Interviewer: How does a nanobody grip a site that mixes greasy side chains, charged groups and backbone available for hydrogen bonding? The target is a Gordonia protein containing the allosteric domain of 2-isopropylmalate synthase, LeuA.

Target: MHTSNLTPAFFSRTADLPSGLREEAHALSTEELTERSSPAERGIRLHSWATSPADGDRLACRATIVVDNHDHRVEARATGQLGALTAMLYDVGAGVEIHRFHQRREGDEFITILLCGNDYDEWWAVGSGADGDEASRNALIAGANLLPR

Starting nanobody: QVQLQESGGGLVQAGGSLRLSCTTSGFTFGINILSWFRQAPGEEREFVGAILWDIGVADYADSVEGRFTISRDNAKNTFYLQMNSLKTEDTAVYYCARARTYSWEYLSVENIDVWGQGTQVTVSS

This is the structural model for those sequences.
């Protein structure tokens, strides 16, 4: 029996993404990368996301994060969307640390790859989107779904 | 009103090390992504590395991975590019840069809203 680990060719490594794996990830279609990075039906989903300017260069972010079918309305202020989302995930008990990150562009899409960790483990997570912000949010949610809580 | 100023460039022999600094200034704080780019003569600016200021984590271009390190000093509003094991192909003008506010996209020069003036790094054999 296999669990959510069927995608871990990209998520089970604790070191830097090897160049061969980066080449292999390059060969994957957007659909394949999305499948491997979208475990949203299994626990943690980002249901809504909104931002507005705050004082200084800060961003006020609001979201609904679903954890095990329970909605959590969360807010955070940060200098960027990914910092805000990590704080929100911590608030709902699905905390994730970003240990490494990498972003690339393929045609009209962005791919964000994160080495995500917590007290127990480290995994590579992948997300895609029409812009880098969406790709990075998706990658972080994928990381949250892969790490034990 | 955010300004970026690089320093620390110079001439160094291959295999050597050099540290660049980028000092930020202005009355706006909270910089989300700060980057280093470089440009060799006749080429386009290329991404070197970026740091997520909020969490202090960095990404690097493949060509410099393992040799270059980005770090920050929040008290001085300064971030650094430590360049080790320098090669002649690292010769370029190095720029610090800030991505547009609210954006988490750092690879494209078009998404940079503040550039430094650049500092020359020359690596001789």
């Amino acid at each position: 029996m296999h669990t959510s680990n069927l995608t871990p060719a990209f998520f089970s490594r604790t070191a830097d993404l090897p160049s061969g794996l980066r080449e292999e990830a390059h060969a994957l279609s957007t659909e394949e990368l999305t499948e491997r990075s979208s475990p949203a039906e299994r626990g943690i989903r980002l249901h809504s996301w909104a931002t507005s300017p705050a004082d200084g260069d800060r961003l006020a972010c609001r979201a609904t994060i679903v954890v095990d079918n329970h909605d959590h309305r969360v807010e955070a202020r940060a200098t960027g969307q990914l910092g805000a989302l990590t704080a929100m995930l911590y608030d709902v008990g699905a905390g994730v640390e970003i240990h490494r990150f990498h972003q690339r562009r393929e045609g009209d899409e962005f791919i964000t790859i994160l080495l995500c960790g917590n007290d127990y483990d480290e995994w590579w997570a992948v997300g895609s989107g029409a812009d880098g912000d969406e790709a990075s949010r998706n990658a972080l949610i994928a990381g949250a779904n892969l790490l034990p809580r | 009103q955010v300004q970026l100023q690089e320093s620390g460039g110079g001439l160094v022999q291959a295999g050597g090390s050099l540290r660049l600094s980028c000092t930020t200034s202005g009355f706006t704080f909270g910089i989300n992504i700060l980057s280093w780019f470089r440009q060799a003569p006749g080429e386009e600016r290329e991404f070197v590395g970026a740091i997520l200021w909020d969490i202090g984590v960095a990404d690097y271009a493949d060509s410099v991975e393992g040799r270059f390190t980005i770090s920050r000093d929040n008290a001085k509003n300064t971030f650094y590019l430590q360049m080790n094991s320098l090669k002649t192909e690292d010769t370029a003008v190095y720029y610090c840069a800030r991505a547009r506010t609210y954006s988490w996209e750092y690879l494209s020069v078009e998404n940079i809203d503040v550039w430094g003036q650049g500092t020359q790094v020359t690596v001789s054999s």

Designer: Initially, the binder's CDR2 loop covers target Ile98 and Phe101, while CDR3 reaches target Gln103 and Phe110. Numbering is sequential, not an antibody scheme, and residues are the binder's unless marked as the target's. All structures and outcomes here are computed predictions, not measurements.

Interviewer: My colleague thinks Leu52→Trp + Asp54→Asn + Val57→Ile binds more poorly. Is that so?

Designer: Yes, far more poorly in the prediction than the start, our reference. Leu52 and Val57 originally rest against target Phe101, and Asp54 hydrogen-bonds to target Thr79. The mutant has no reliable placement, perhaps through crowding or the lost charge.

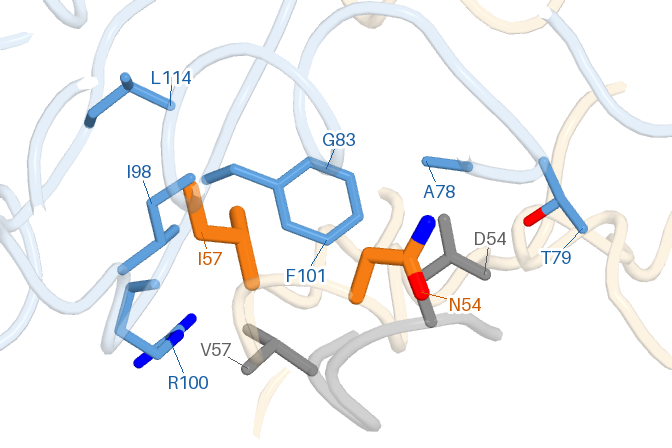
Asp54→Asn + Val57→Ile overlaid on the earlier pose near target Thr79, Ile98 and Phe101, with old side chains gray, new ones orange and target residues blue. Each close-up shows one of several predicted models, with close polar atoms joined by dashes; the text counts only contacts that most of the models share.

Interviewer: Would Gly30→Asp + Trp104→Tyr + Tyr106→Gly compromise the hold?

Designer: Yes, predicted binding weakens. The binder shifts, position 104 trades target Leu82, Asp133 and Ser136 for target Pro18, and position 106 leaves target Phe101. Asp30 also lands near target Asp133, which may repel it.

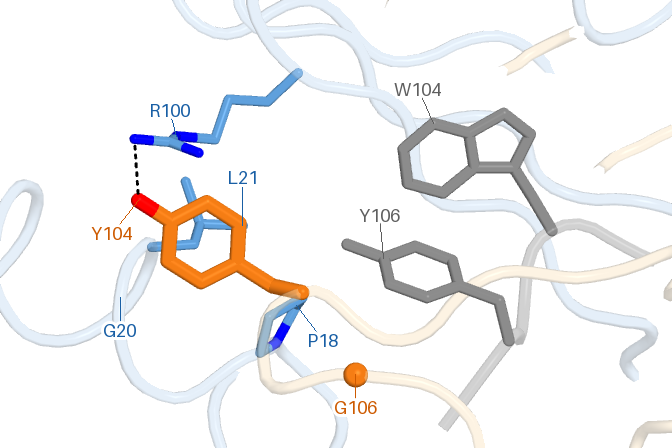
Trp104→Tyr + Tyr106→Gly with target Pro18, Leu21 and Arg100.

Interviewer: Could Asp59→Asn + Tyr102→Leu tighten the hold?

Designer: No, the computed hold stays similar. In a shifted pose, Leu102 pairs its backbone with that of target Gln103, possibly offsetting Asn59's fading contact with target Phe101 and His102.

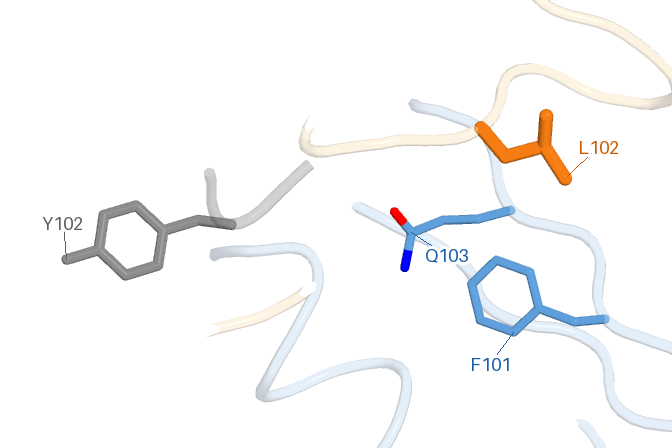
Tyr102→Leu with target Phe101 and Gln103.

Interviewer: If we swap in Tyr102→Asp + Leu107→Asp, does it hold any differently?

Designer: Yes, it is predicted to hold better and becomes the reference. Neither CDR3 position makes much contact before or after, so the benefit may be indirect: Asp54 gains a hydrogen bond to the backbone of target Leu82.

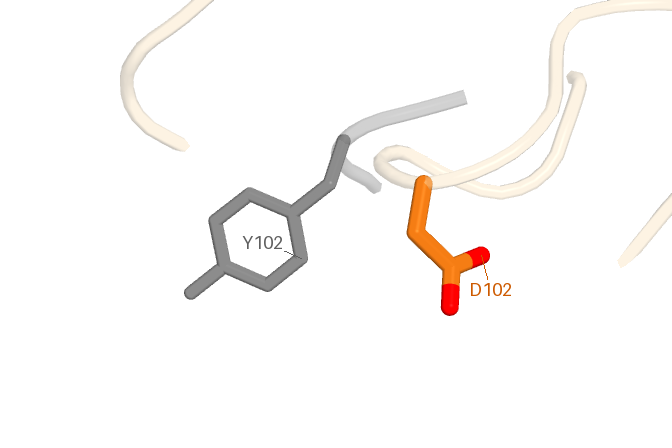
Tyr102→Asp, with no target residue close enough to draw.

Interviewer: Does Gly30→Leu + Leu52→Phe impair binding?

Designer: No, modelled binding is about unchanged, and the reference stays. Phe52 covers target Phe101 as leucine does, while position 30 loses only glancing contacts. The pose shifts, costing Asp54 that new bond but giving Glu105 a salt bridge to target Arg105.

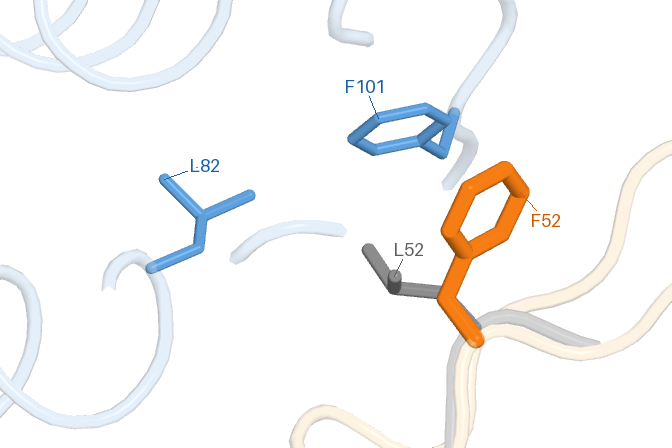
Leu52→Phe with target Leu82 and Phe101.

Interviewer: Is my colleague justified in expecting poorer binding from Ile33→Ser + Asp54→Thr?

Designer: Yes, predicted binding is far poorer, with no dependable pose. In the reference, Ile33 leans on target Phe101 and Asp54 bonds to the backbone of target Gln81, Leu82 and Gly83. A carboxylate suits the exposed amides at such a helix start, and threonine probably cannot match it.

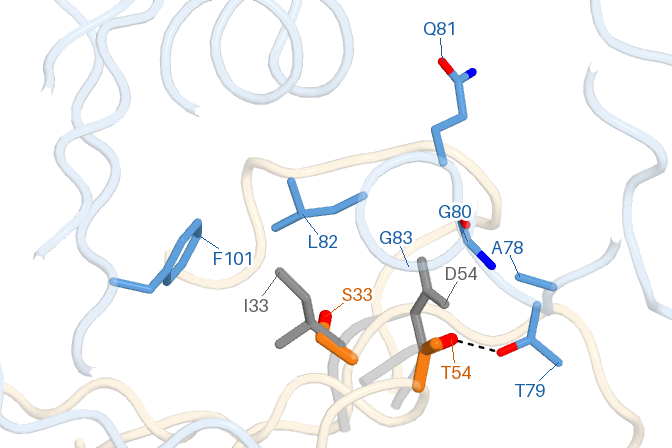
Ile33→Ser + Asp54→Thr with target Gln81, Leu82, Gly83 and Phe101.

Interviewer: Would Asp59→Arg + Tyr106→Lys loosen the grip?

Designer: Yes, severely in the prediction, leaving the placement uncertain. The reference has Asp59 salt-bridged to target Arg100 and Tyr106 against target Phe101 and Gln103. Two new positive charges may be unwelcome along this arginine-bearing strand.

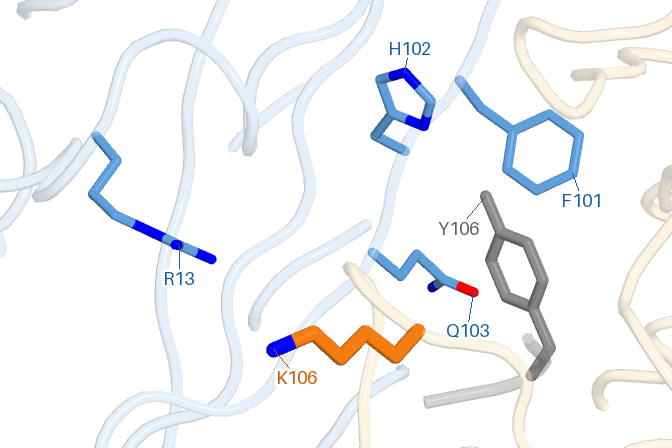
Tyr106→Lys overlaid on the earlier pose near target Phe101, His102 and Gln103.

Interviewer: Could Ile55→Val + Trp104→Gly give a tighter hold?

Designer: Yes, the computed hold tightens, making this the reference. Val55 keeps isoleucine's contacts with target Leu82 and Ile98. Gly104 merely grazes target Gln103, Arg104 and Phe110, where tryptophan packs, and Asp59 loses its salt bridge, so the contacts don't explain the gain.

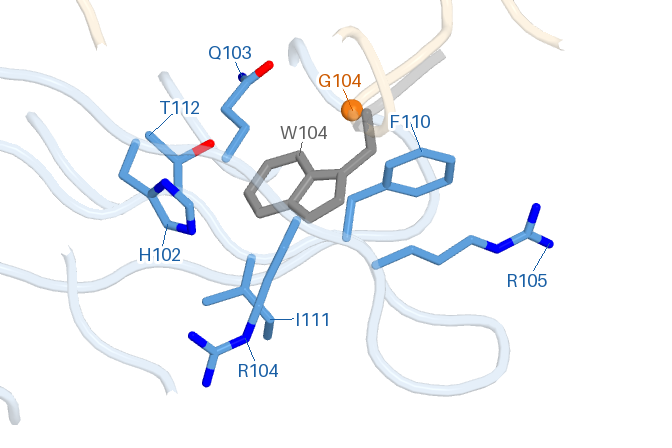
Trp104→Gly with target Gln103, Arg104 and Phe110.

Interviewer: With Phe27→Arg + Asp59→His, does the hold change?

Designer: Yes, it is expected to loosen greatly. Position 27 stays peripheral, but His59 gives up aspartate's contacts with target Phe101 and His102. Two framework salt bridges also disappear, plausibly adding to the damage.

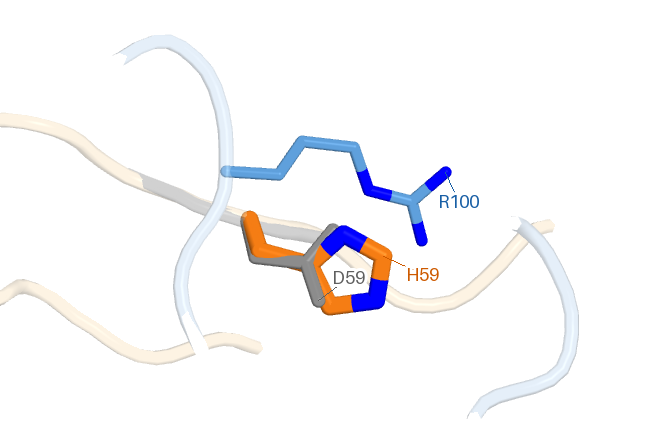
Asp59→His with target Arg100.

Interviewer: Does Phe29→Met + Ile51→Leu + Asp59→Gln impair binding?

Designer: Yes, predicted binding suffers. Met29 keeps target Leu59 but loses target Pro53, and position 51 remains marginal. Gln59 bonds to the backbone of target Phe101 instead of to target His102, while Tyr106 leaves target Gln103, perhaps a poor exchange.

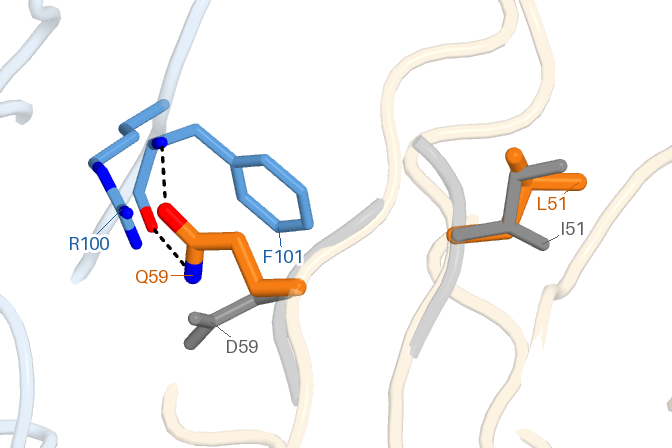
Ile51→Leu + Asp59→Gln with target Arg100 and Phe101.

Interviewer: My colleague suspects Gly26→Asn + Phe27→His + Gly104→Leu binds less well. Your opinion?

Designer: The prediction agrees. Yet His27 now rests on target Asp57, Asn26 brushes it, and Leu104 turns glycine's faint contacts into packing against target Gln103 and Phe110. These added contacts leave the decline unexplained.

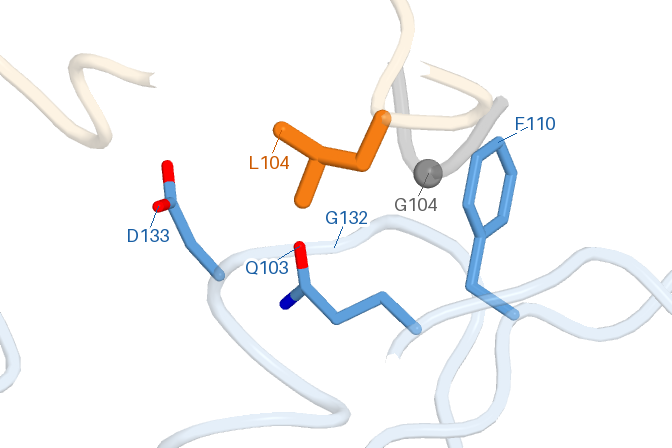
Gly104→Leu with target Gln103, Phe110 and Gly132.

Interviewer: Would Asp54→Thr + Asp59→Ile compromise the hold?

Designer: Yes, the modelled hold is far weaker, with no convincing pose. The carboxylates bonding to the target's helix start and to target His102 vanish together, so either could be responsible.

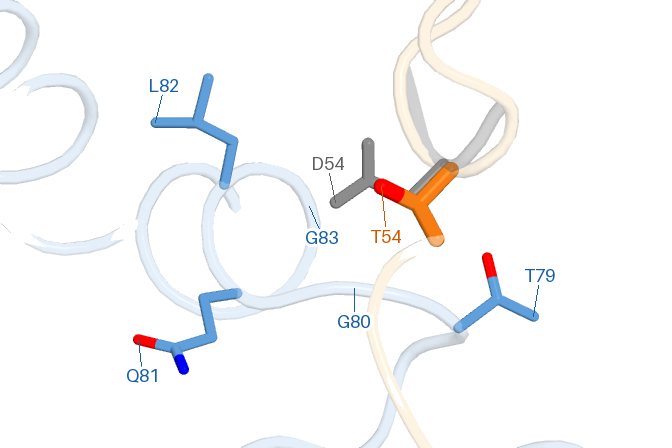
Asp54→Thr overlaid on the earlier pose near target Thr79 through Gly83.

Interviewer: Could Phe27→Ala + Ile51→Thr strengthen the grip?

Designer: No, a looser grip is predicted. Position 27 loses a faint touch on target Asp57, and position 51 still skims target Phe101. That explains little, though smaller side chains might support the binder's loops less well.

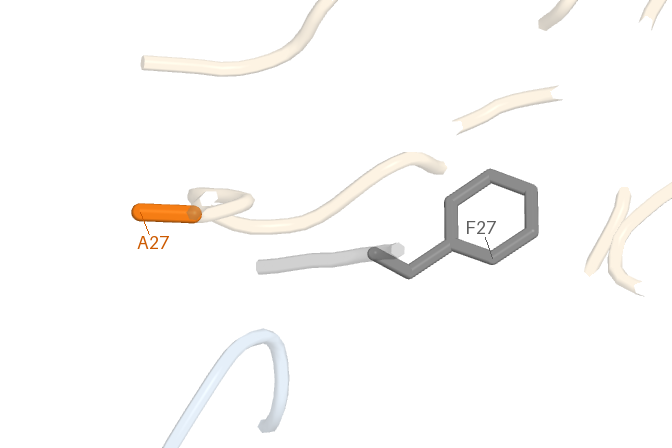
Phe27→Ala, with no target residue near enough to show.

Interviewer: If we introduce Ala99→Leu + Gly104→Trp + Glu105→Asp, is the hold different?

Designer: Yes, it improves in the prediction, and this mutant becomes the reference. Where glycine hardly engages, Trp104 lies against target Gln103, Arg104, Phe110 and Gly132, and hydrogen-bonds to target Thr112 and the backbone of target Ile111. Asp105 exchanges a salt bridge with target Arg105 for a bond to its backbone, and Leu99 just reaches target Gln103. Tryptophan may fit better with these neighbours, but no replacement is isolated.

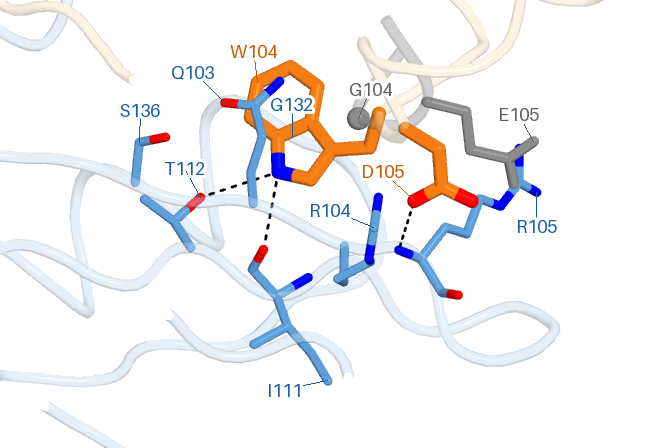
Gly104→Trp + Glu105→Asp with target Gln103, Arg105, Ile111 and Thr112.

Interviewer: Does Gly30→Tyr + Asp54→Ile + Leu99→Ala impair binding?

Designer: Yes, computed binding falls sharply, and no trustworthy pose emerges. Gly30 and Leu99 make only light contacts in the reference. The likelier cause is isoleucine's inability to replace Asp54's hydrogen bonds, although Tyr30 could also crowd the site.

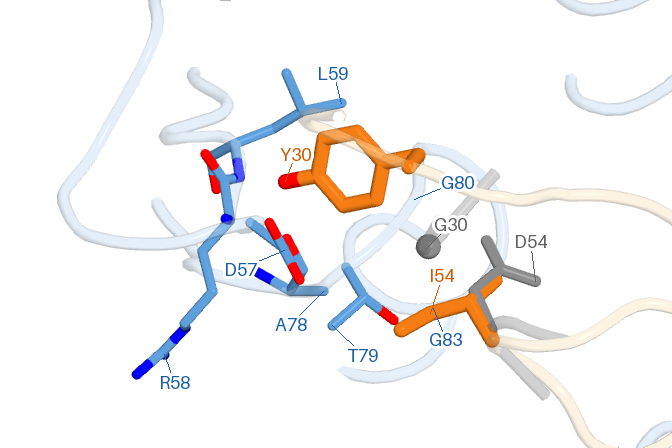
Gly30→Tyr + Asp54→Ile overlaid on the earlier pose near target Asp57, Thr79 and Gly80.

Interviewer: Is Asp54→Thr + Asp102→Ile a weaker binder, as my colleague believes?

Designer: Yes, it is predicted to be much weaker. At the helix start, Thr54 makes just a backbone bond to target Gln81. Position 102's backbone bond moves from target Arg105 to target Arg104, and the shifted pose carries Trp104 from target Phe110 toward target Pro18, suggesting a lost anchor.

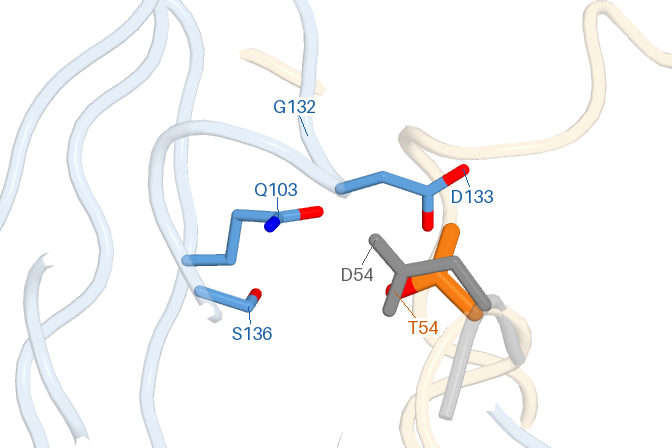
Asp54→Thr with target Gln103, Asp133 and Ser136.

Interviewer: Would Gly30→Ala + Ile33→Leu + Asp54→Asn undermine the hold?

Designer: Yes, the expected loss is large, with no settled pose. Asparagine resembles aspartate but lacks the charge that probably suits the helix start. Changing Gly30 near target Thr79, or Ile33 against target Phe101 and Gln103, may contribute too.

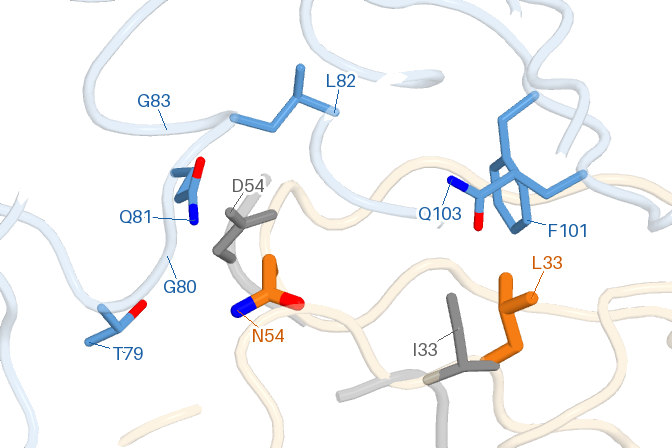
Ile33→Leu + Asp54→Asn with target Gln81, Leu82, Phe101 and Gln103.

Interviewer: Which design comes out best?

Designer: The one carrying Ile55→Val + Ala99→Leu + Tyr102→Asp + Glu105→Asp + Leu107→Asp, with Trp104 restored. It is predicted to bind far better than the start, with a confidently modelled interface.

Final nanobody: QVQLQESGGGLVQAGGSLRLSCTTSGFTFGINILSWFRQAPGEEREFVGAILWDVGVADYADSVEGRFTISRDNAKNTFYLQMNSLKTEDTAVYYCARLRTDSWDYDSVENIDVWGQGTQVTVSS

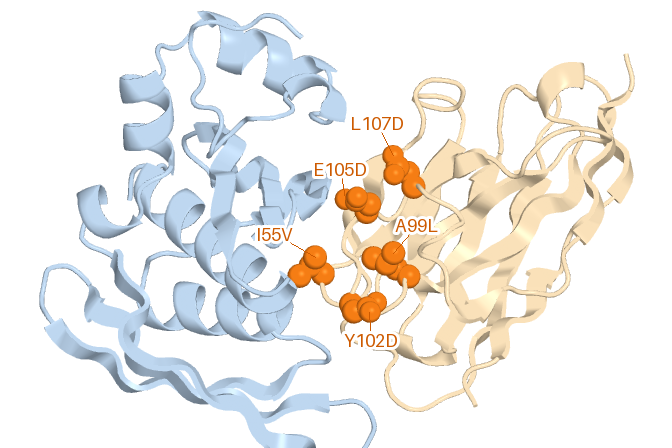
The final complex, with the target pale blue, the binder pale orange and side chains that differ from the start as orange spheres.

Interviewer: So what does this target want from a binder?

Designer: The predictions favor Asp54 facing the backbone of target Gln81 through Gly83. Every mutant replacing it fares far worse, though each carries other replacements. They also favor hydrophobic Ile33, Leu52, Val55 and Val57 over target Leu82, Ile98 and Phe101, with aromatic Tyr106 alongside. In CDR3, Asp102, Trp104 and Asp105 engage the target strand from Gln103 to Arg105 through hydrogen bonds involving backbone, though the value of bulk at 104 seems to depend on context.

At position 59 they favor aspartate, with asparagine tolerated in one combination. Mutants with bulkier or basic residues there, or without Tyr106, all fare worse, so those changes are best avoided.